The target was the damage-inducible protein DinB from Chloroflexota, possibly a single domain of it: MEAFLNPEYFNRLYDYNYWAHRRVWDCVMELNPEEFETDLDYSIGSIRTQVIHTMGVEHWWITFLSEGILSFLDIEDYPNRTVIRDKWDEIEAYVRGYIQSLTPAELDREVKPPFWEDHERPVKVWEALLQVANHSTDHRAQTLAGLHRLGAPTVGQDSLDYISDETALCNS

The starting design was a 63-residue minibinder: MRKVTAEEAAQLAWIFPEDLRMVDRIIAFAKRQGISPEDLLREARELEDKGARFSEEIFRRAE

Folding the sequences together gives this model.
């Protein structure tokens, strides 16, 4: 069994992911509604689109890994930050439940999304979990850049800041 | 897994808007599901009307 098949690592990684998410989310909440929806003519458009996309990718992957089904969030169902926050809290609870249930065997399980071609290799659950966390970090950075362009406050998301946080250290 | 609809295939494309290899996978998958390029593109445009933003490359690759 490979050394990176450690459930404790992924529990810490996803706790960091939500710690960073909520720090950036607090900055997003400072926007007025017009700023939230302004197309920034970069990547996937507005801050609204960024947060819905990030949430939707997280939801899709974890639902696929956990239940083997395709489940999508429809952007029109998420018109404002109150609706987005409520759904993301629900998704976070679901994701944390799956992460807390991890075993080395689950991390080593192979999956293949149904839209991949027959010749493509499957991925391991741990590879997909790393992809989700990395994707979220990427889109948080894009969101922070968008916030800066809008003249809004921003915040750091360094993993070392998470590690030094007394609350985060209690979970290790 | 049941067959996906054209709308669901467009949602998949929106999940991976910046990954051209994934765009190719989704187009090939839509074809295997019997979804026409016209239907896929129509659904993608409807998602854009709702606020999604696709890479222009999905439209070129689906032609």
């Amino acid at each position: 069994m490979e050394a990176f098949l450690n459930p404790e690592y992924f529990n810490r990684l996803y706790d960091y992911n939500y710690w960073a998410h909520r720090r950036v989310w607090d900055c997003v909440m400072e926007l007025n509604p017009e700023e939230f929806e302004t197309d920034l003519d970069y990547s996937i458009g507005s801050i609204r689109t960024q947060v819905i996309h990030t949430m939707g990718v997280e939801h899709w992957w974890i639902t696929f890994l956990s239940e083997g089904i395709l489940s999508f969030l429809d952007i029109e169902d998420y018109p404002n930050r109150t609706v987005i926050r409520d759904k993301w809290d629900e998704i976070e609870a679901y994701v944390r439940g799956y992460i807390q249930s991890l075993t080395p065997a689950e991390l080593d399980r192979e999956v293949k999304p149904p839209f991949w071609e027959d010749h493509e290799r499957p991925v391991k659950v741990w590879e997909a979990l790393l992809q989700v966390a990395n994707h979220s970090t990427d889109h948080r950075a894009q969101t922070l850049a968008g916030l800066h362009r809008l003249g809004a406050p921003t915040v750091g998301q360094d993993s070392l800041d998470y590690i030094s946080d007394e609350t985060a250290l209690c979970n290790s | 897994m049941r067959k996906v609809t054209a709308e669901e295939a467009a949602q998949l494309a929106w999940i991976f808007p910046e990954d051209l290899r994934m765009v190719d996978r989704i187009i090939a998958f839509a074809k295997r599901q019997g979804i026409s390029p016209e239907d896929l593109l129509r659904e993608a445009r409807e998602l854009e009307d709702k606020g999604a933003r696709f890479s222009e490359e999905i439209f070129r690759r689906a032609e």

The target site combined a hydrophobic surface (Val57, Trp60, Phe72, Pro114, Phe115, Trp116), a cluster of histidines (His53, His135, His139) and outlying acids (Asp74, Glu76, Glu117, Glu120). The binder's first two helices lay against the hydrophobic surface, with the loop between them near the target's His53. All structures and outcomes described here were model predictions rather than experimental results.

The first variant, P17S with E18D, was predicted to make the binder far stickier toward the target. In the binder's first interhelical loop, Glu18 had hydrogen-bonded to the target's Ser43, whereas the shorter Asp18 bonded to His53, His135 and His139. Ser17 gave up most of proline's packing on the target's Ile44 and His53. A carboxylate suits clustered histidines, and serine may have freed the loop to place it. This variant became the working design.

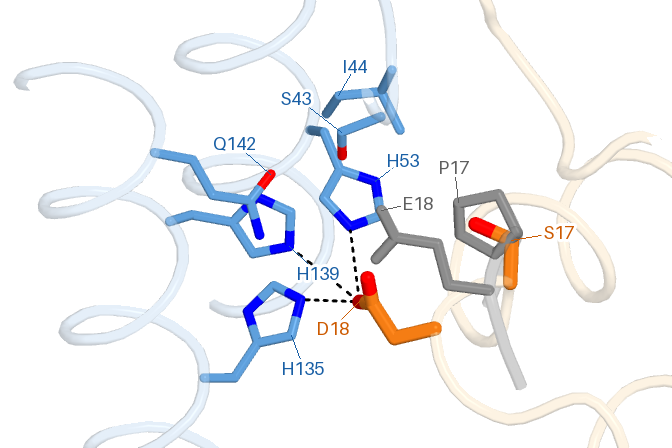
E18D and P17S near the target's Ser43, Ile44, His53, His135 and His139, with old side chains gray, new ones orange and target residues blue. Only one of the repeated predictions is pictured each time, with dashes for its possible hydrogen bonds; the description keeps to bonds found in a majority of the models.

With F29I and A52E, predicted affinity fell far below that of the working design. On the binder's second helix, Phe29 had covered the target's Pro114 and Phe115, but the smaller isoleucine reached only Phe115. Glu52 found no lasting partner, and the binder's Trp14 lost some packing, so the cost may have been spread across the interface.

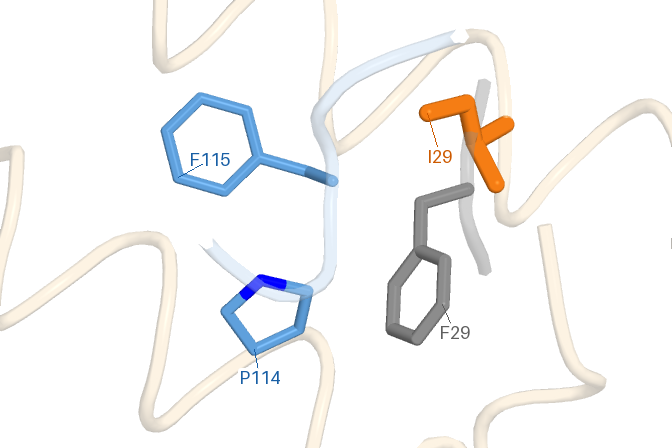
F29I beside the target's Pro114 and Phe115.

The computed affinity of the R2Y and G51T variant came out far behind. Tyr2, near the binder's N-terminus, packed on the target's Leu70 and Pro114, where arginine had only grazed Leu70. Thr51 exchanged glycine's backbone hydrogen bond to the target's Thr49 for packing on Ile75, and the binder shifted. A branched residue may have fitted this loop poorly.

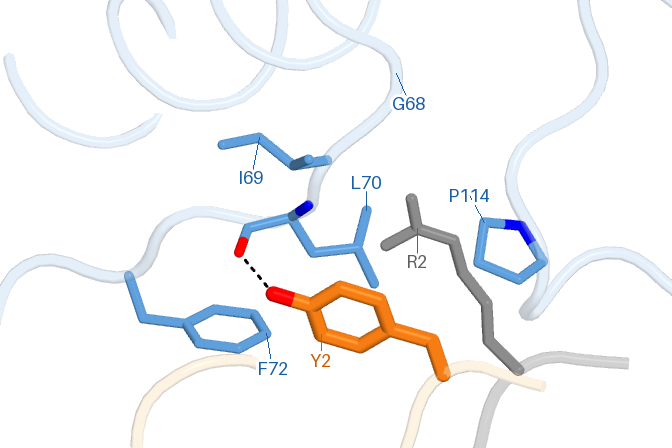
R2Y near the target's Leu70, Phe72 and Pro114.

Versus the working design, L12Y with D18Y was predicted to bind far worse. The binder's Leu12 had nestled against the target's Trp60, Phe72 and Phe115, while Asp18 engaged the histidines. Either tyrosine might have been too bulky, but no reliable placement emerged to show this.

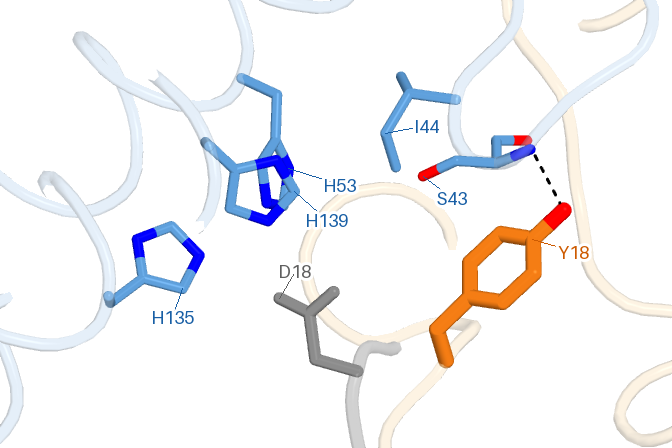
D18Y with the target's His53, His135 and His139.

E7K with M22Q made the modelled binder stickier. On its first helix, Glu7 had sat near the like-charged Asp74 of the target; Lys7 formed salt bridges with Asp74 and Glu76. On the second helix, Gln22 kept methionine's packing on the target's Trp116, hydrogen-bonded to it and also reached Phe115. Relieved repulsion and a new polar bond were both plausible contributors, and both changes were carried forward.

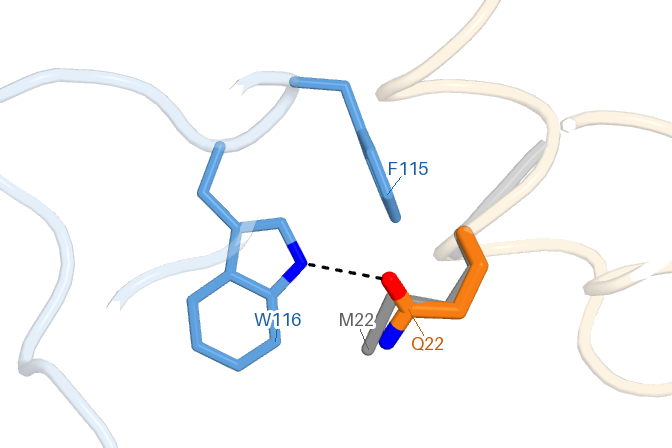
M22Q against the target's Phe115 and Trp116.

Under S17P and D18P, expected affinity diminished sharply. Pro17 packed on the target's His53, but Pro18 lost aspartate's hydrogen bonds to His135 and His139, and the binder's Gln22 lost its bond to Trp116. Consecutive prolines probably stiffened the loop as well as removing its acid.

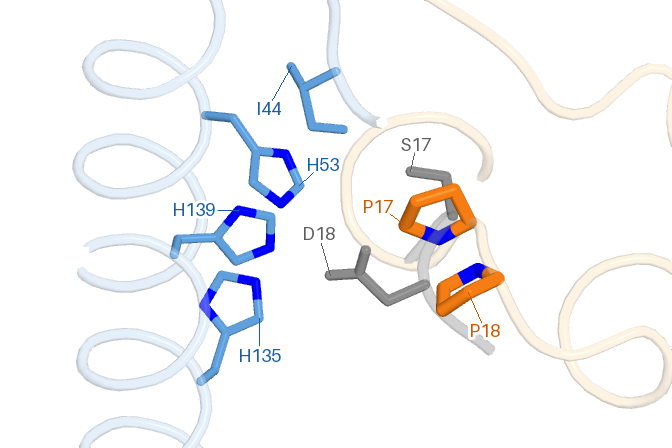
D18P and S17P near the target's Ile44, His53, His135 and His139.

Set against the working design, W14H with R32K came out about even in predicted affinity. Trp14, on the binder's first helix, had touched the target's Thr49, Ile52, His53 and Ile75; histidine kept only His53. Lys32 preserved arginine's salt bridge to the target's Glu117 but not its bond to the Phe115 backbone. The lost contacts apparently mattered little, and the working design stood.

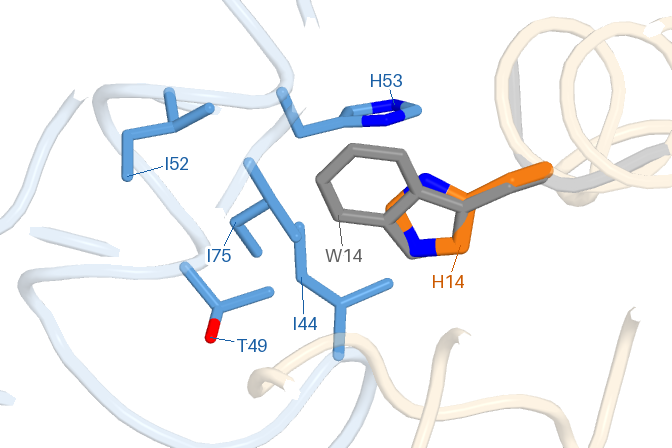
W14H near the target's Thr49, Ile52, His53 and Ile75.

R25K with R53H was predicted to bind better and was adopted. Lys25 kept arginine's packing on the target's Phe115 and Trp116 and its salt bridge to Glu120. The binder's loop residue 53 gave up salt bridges to the target's Asp39 and Asp41 and rested on Gly45, while Asp18 regained a bond to the target's His53. The contacts did not readily explain the gain.

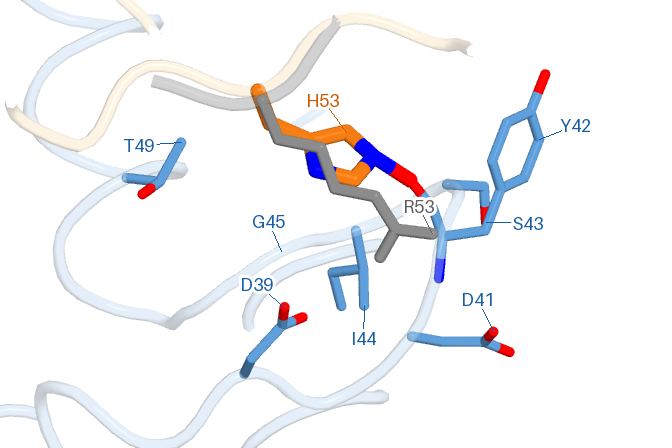
R53H near the target's Asp39, Asp41 and Gly45.

K25R with H53F left the binder about as sticky in the model, and was not kept. Arg25 reproduced lysine's contacts, and the binder's Phe53 packed on the target's Ser43 and Ile44 instead of Gly45. Either ring seemed acceptable there.

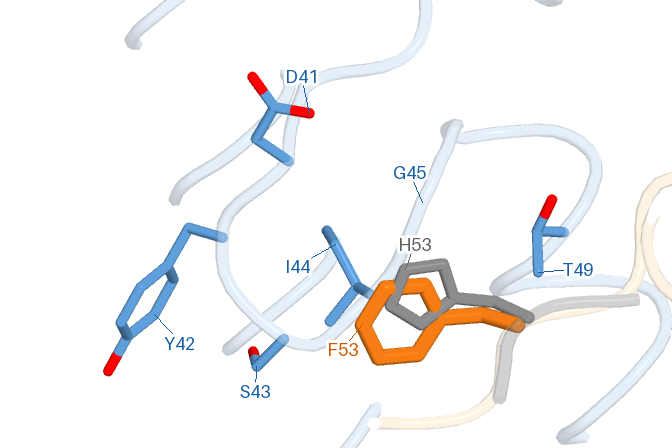
H53F beside the target's Ser43, Ile44 and Gly45.

With W14L, D19S and A44M, predicted affinity improved over the working design. Leu14 only brushed the target's His53, surrendering tryptophan's packing on Ile52 and Ile75, while the binder's Asp18 gained packing on His139. Binder positions 19 and 44 had no persistent target contact before or after, so any benefit from them was presumably indirect. All three changes were retained.

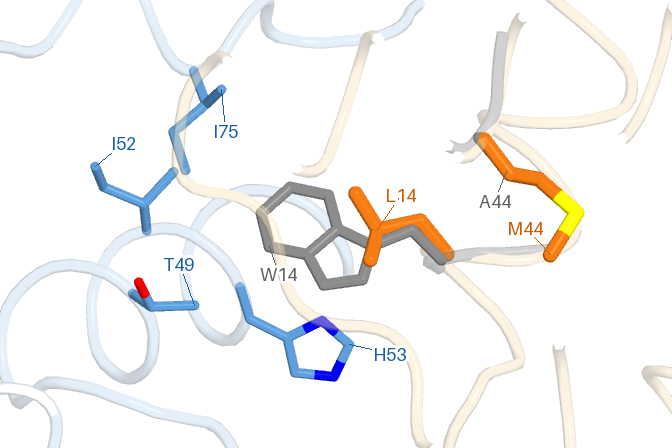
W14L and A44M, with the target's Thr49, Ile52, His53 and Ile75.

The variant carrying D18W, Q22M and K25V came out far behind in computed affinity. Trp18 packed on the target's His53 and His139 but kept a hydrogen bond only to His139. Met22 lost glutamine's bond to the target's Trp116, and Val25 could not bridge to Glu120. Hydrophobic side chains apparently failed to replace these polar interactions.

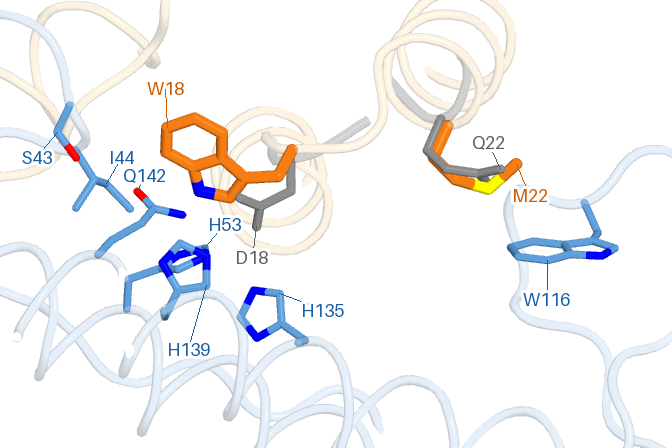
D18W and Q22M near the target's His53, Trp116, His135 and His139.

L14K, F29V and H53I together were expected to bind worse than the working design. Lys14 gained a hydrogen bond to the backbone of the target's Leu73. The binder's Ile53 packed on Ile44 and Thr49 but lost a bond that histidine had by then formed to the target's Ser43 backbone. Val29, like isoleucine earlier, missed the target's Pro114, again suggesting that a large ring suited this position.

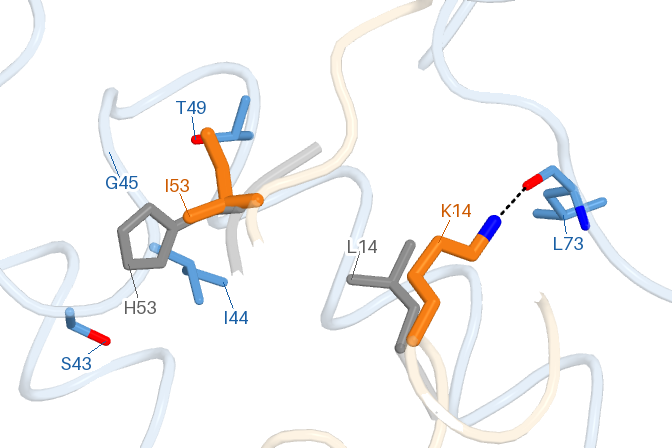
H53I and L14K near the target's Ser43, Ile44, Thr49 and Leu73.

L14E with K50R rendered the modelled binder much less sticky. Glu14 made no lasting contact, and Arg50, on the third helix, lost lysine's salt bridge and packing with the target's Glu76. Conserving the charge did not conserve the interaction, and an added acid may have been unwelcome at an already acidic site.

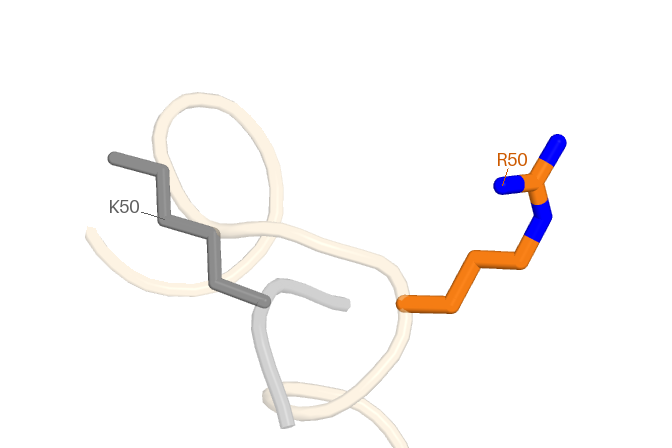
K50R, with the old binder laid onto the new pose and no target residue close enough to draw.

Predicted affinity dropped steeply with D18V, K25F and I26Y. These changes removed the binder's partners for the target histidines and Glu120, and enlarged a residue that had packed on Phe115. The complex could not be modelled with confidence, leaving the cause unresolved.

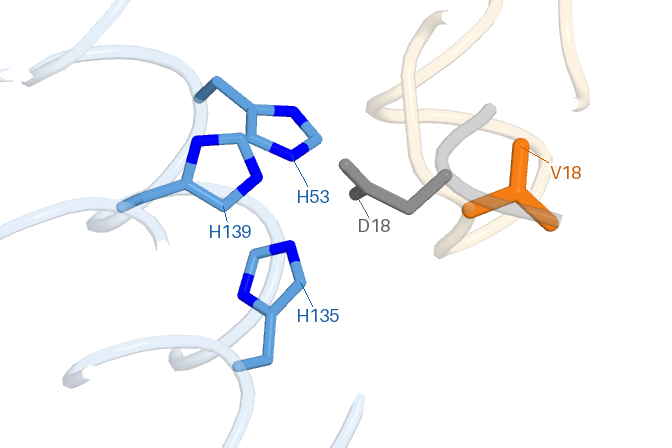
D18V with the target's His53, His135 and His139.

The expected affinity of F16P with K50P came out far behind, and the binder's position was uncertain. Phe16 had packed on the target's Trp60, Trp61 and Phe115, and Lys50 had paired with Glu76. Both lay in binder helices, which proline could have distorted besides removing those contacts.

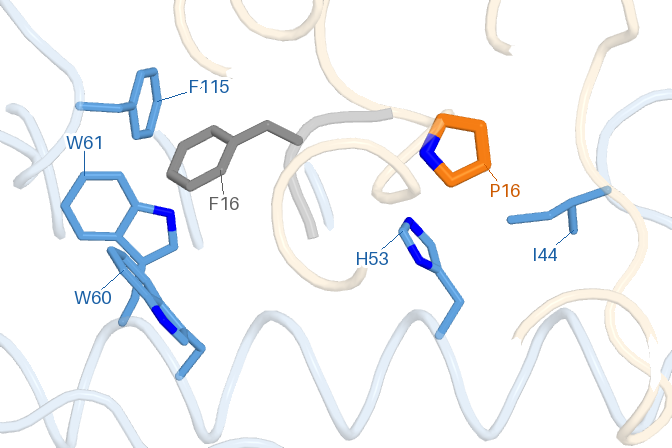
F16P laid onto the earlier design's pose, near the target's Trp60, Trp61 and Phe115.

Versus the working design, L14W with K25R was predicted to bind about equally well, and was set aside. Trp14 recovered its packing on the target's Ile52, His53 and Ile75, and Arg25 kept the salt bridge to Glu120. More contact at binder position 14 again seemed to count for little.

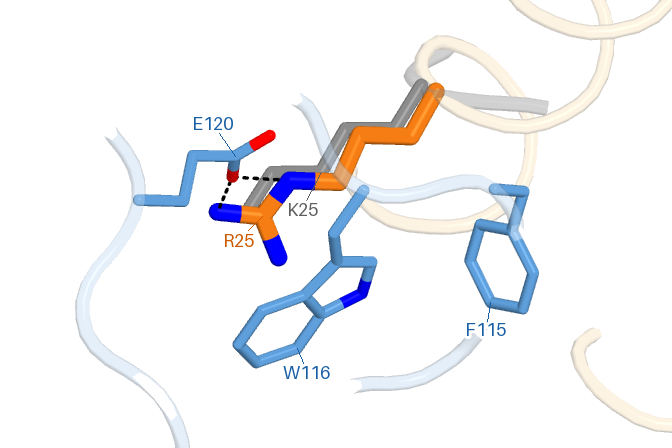
K25R beside the target's Phe115, Trp116 and Glu120.

L14N with I26M was predicted to make the binder far less sticky, and gave no dependable binding geometry. Leu14 had hardly met the target, whereas Ile26 had packed on its Phe115. Asparagine favors helices less than leucine, and methionine is more flexible than isoleucine, so either might have unsettled the binder.

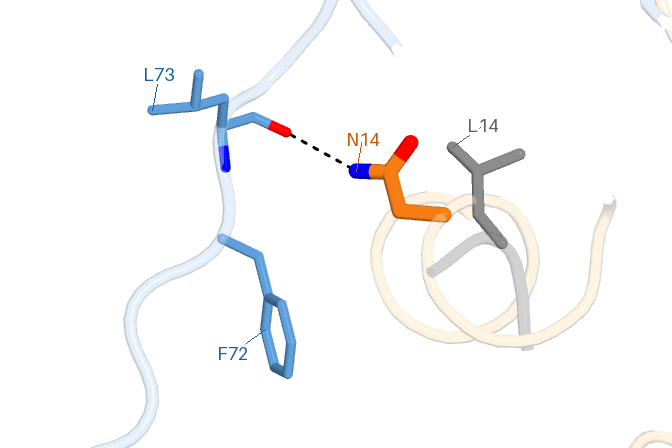
L14N near the target's Phe72 and Leu73.

With M1V and R2V, computed affinity was essentially retained. Binder residue 1 stayed clear of the target, and Val2 packed on Pro114 where arginine had touched Leu70. The N-terminus appeared tolerant, and the working design was left unchanged.

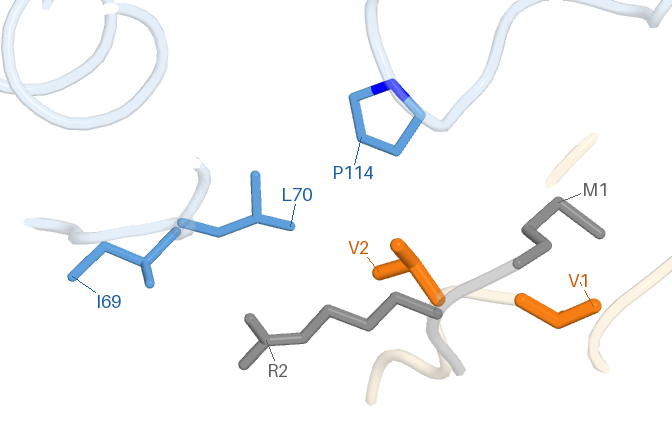
R2V and M1V near the target's Ile69, Leu70 and Pro114.

The best design overall carried E7K, W14L, P17S, E18D, D19S, M22Q, R25K, A44M and R53H. Its interface was modelled confidently, and it was predicted to bind far better than the starting design.

Its sequence was: MRKVTAKEAAQLALIFSDSLRQVDKIIAFAKRQGISPEDLLREMRELEDKGAHFSEEIFRRAE

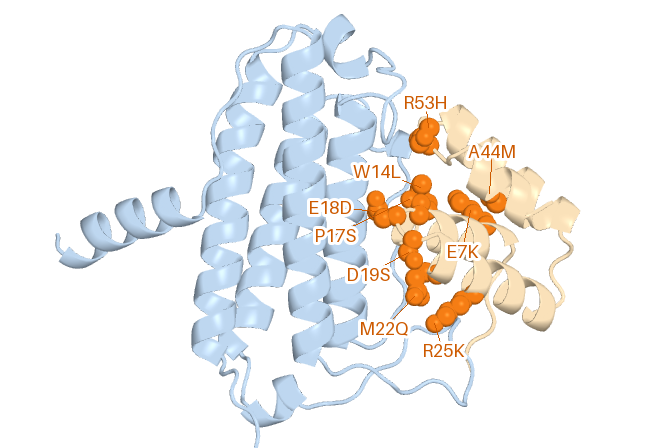
The whole final complex, with the target pale blue, the binder pale orange and side chains differing from the start as orange spheres.

Because changes were always made together, the preferences of individual positions remained inferences. The predictions favored a hydrophobic binder face, with Leu12, Ile15 and Phe16 over the target's Trp60 and neighboring aromatics, and Ile26 and Phe29 on its Phe115 loop. They favored a short acid at binder position 18 for the target histidines, preceded by serine, and a glutamine at 22 for Trp116. Around the rim, they favored lysine at binder positions 7 and 50 for the target's Asp74 and Glu76, and lysine or arginine at 25 and 32 for Glu120 and Glu117. Binder position 14 accepted leucine, tryptophan or histidine, and 53 accepted histidine or phenylalanine.

The predictions disfavored variants that replaced the binder's Asp18, shrank Phe29, altered Leu12, Ile26 or Gly51, or put lysine, glutamate or asparagine at 14. Proline in a helix or in the histidine-facing loop was likewise best avoided, as was trading well-matched polar interactions for hydrophobic bulk.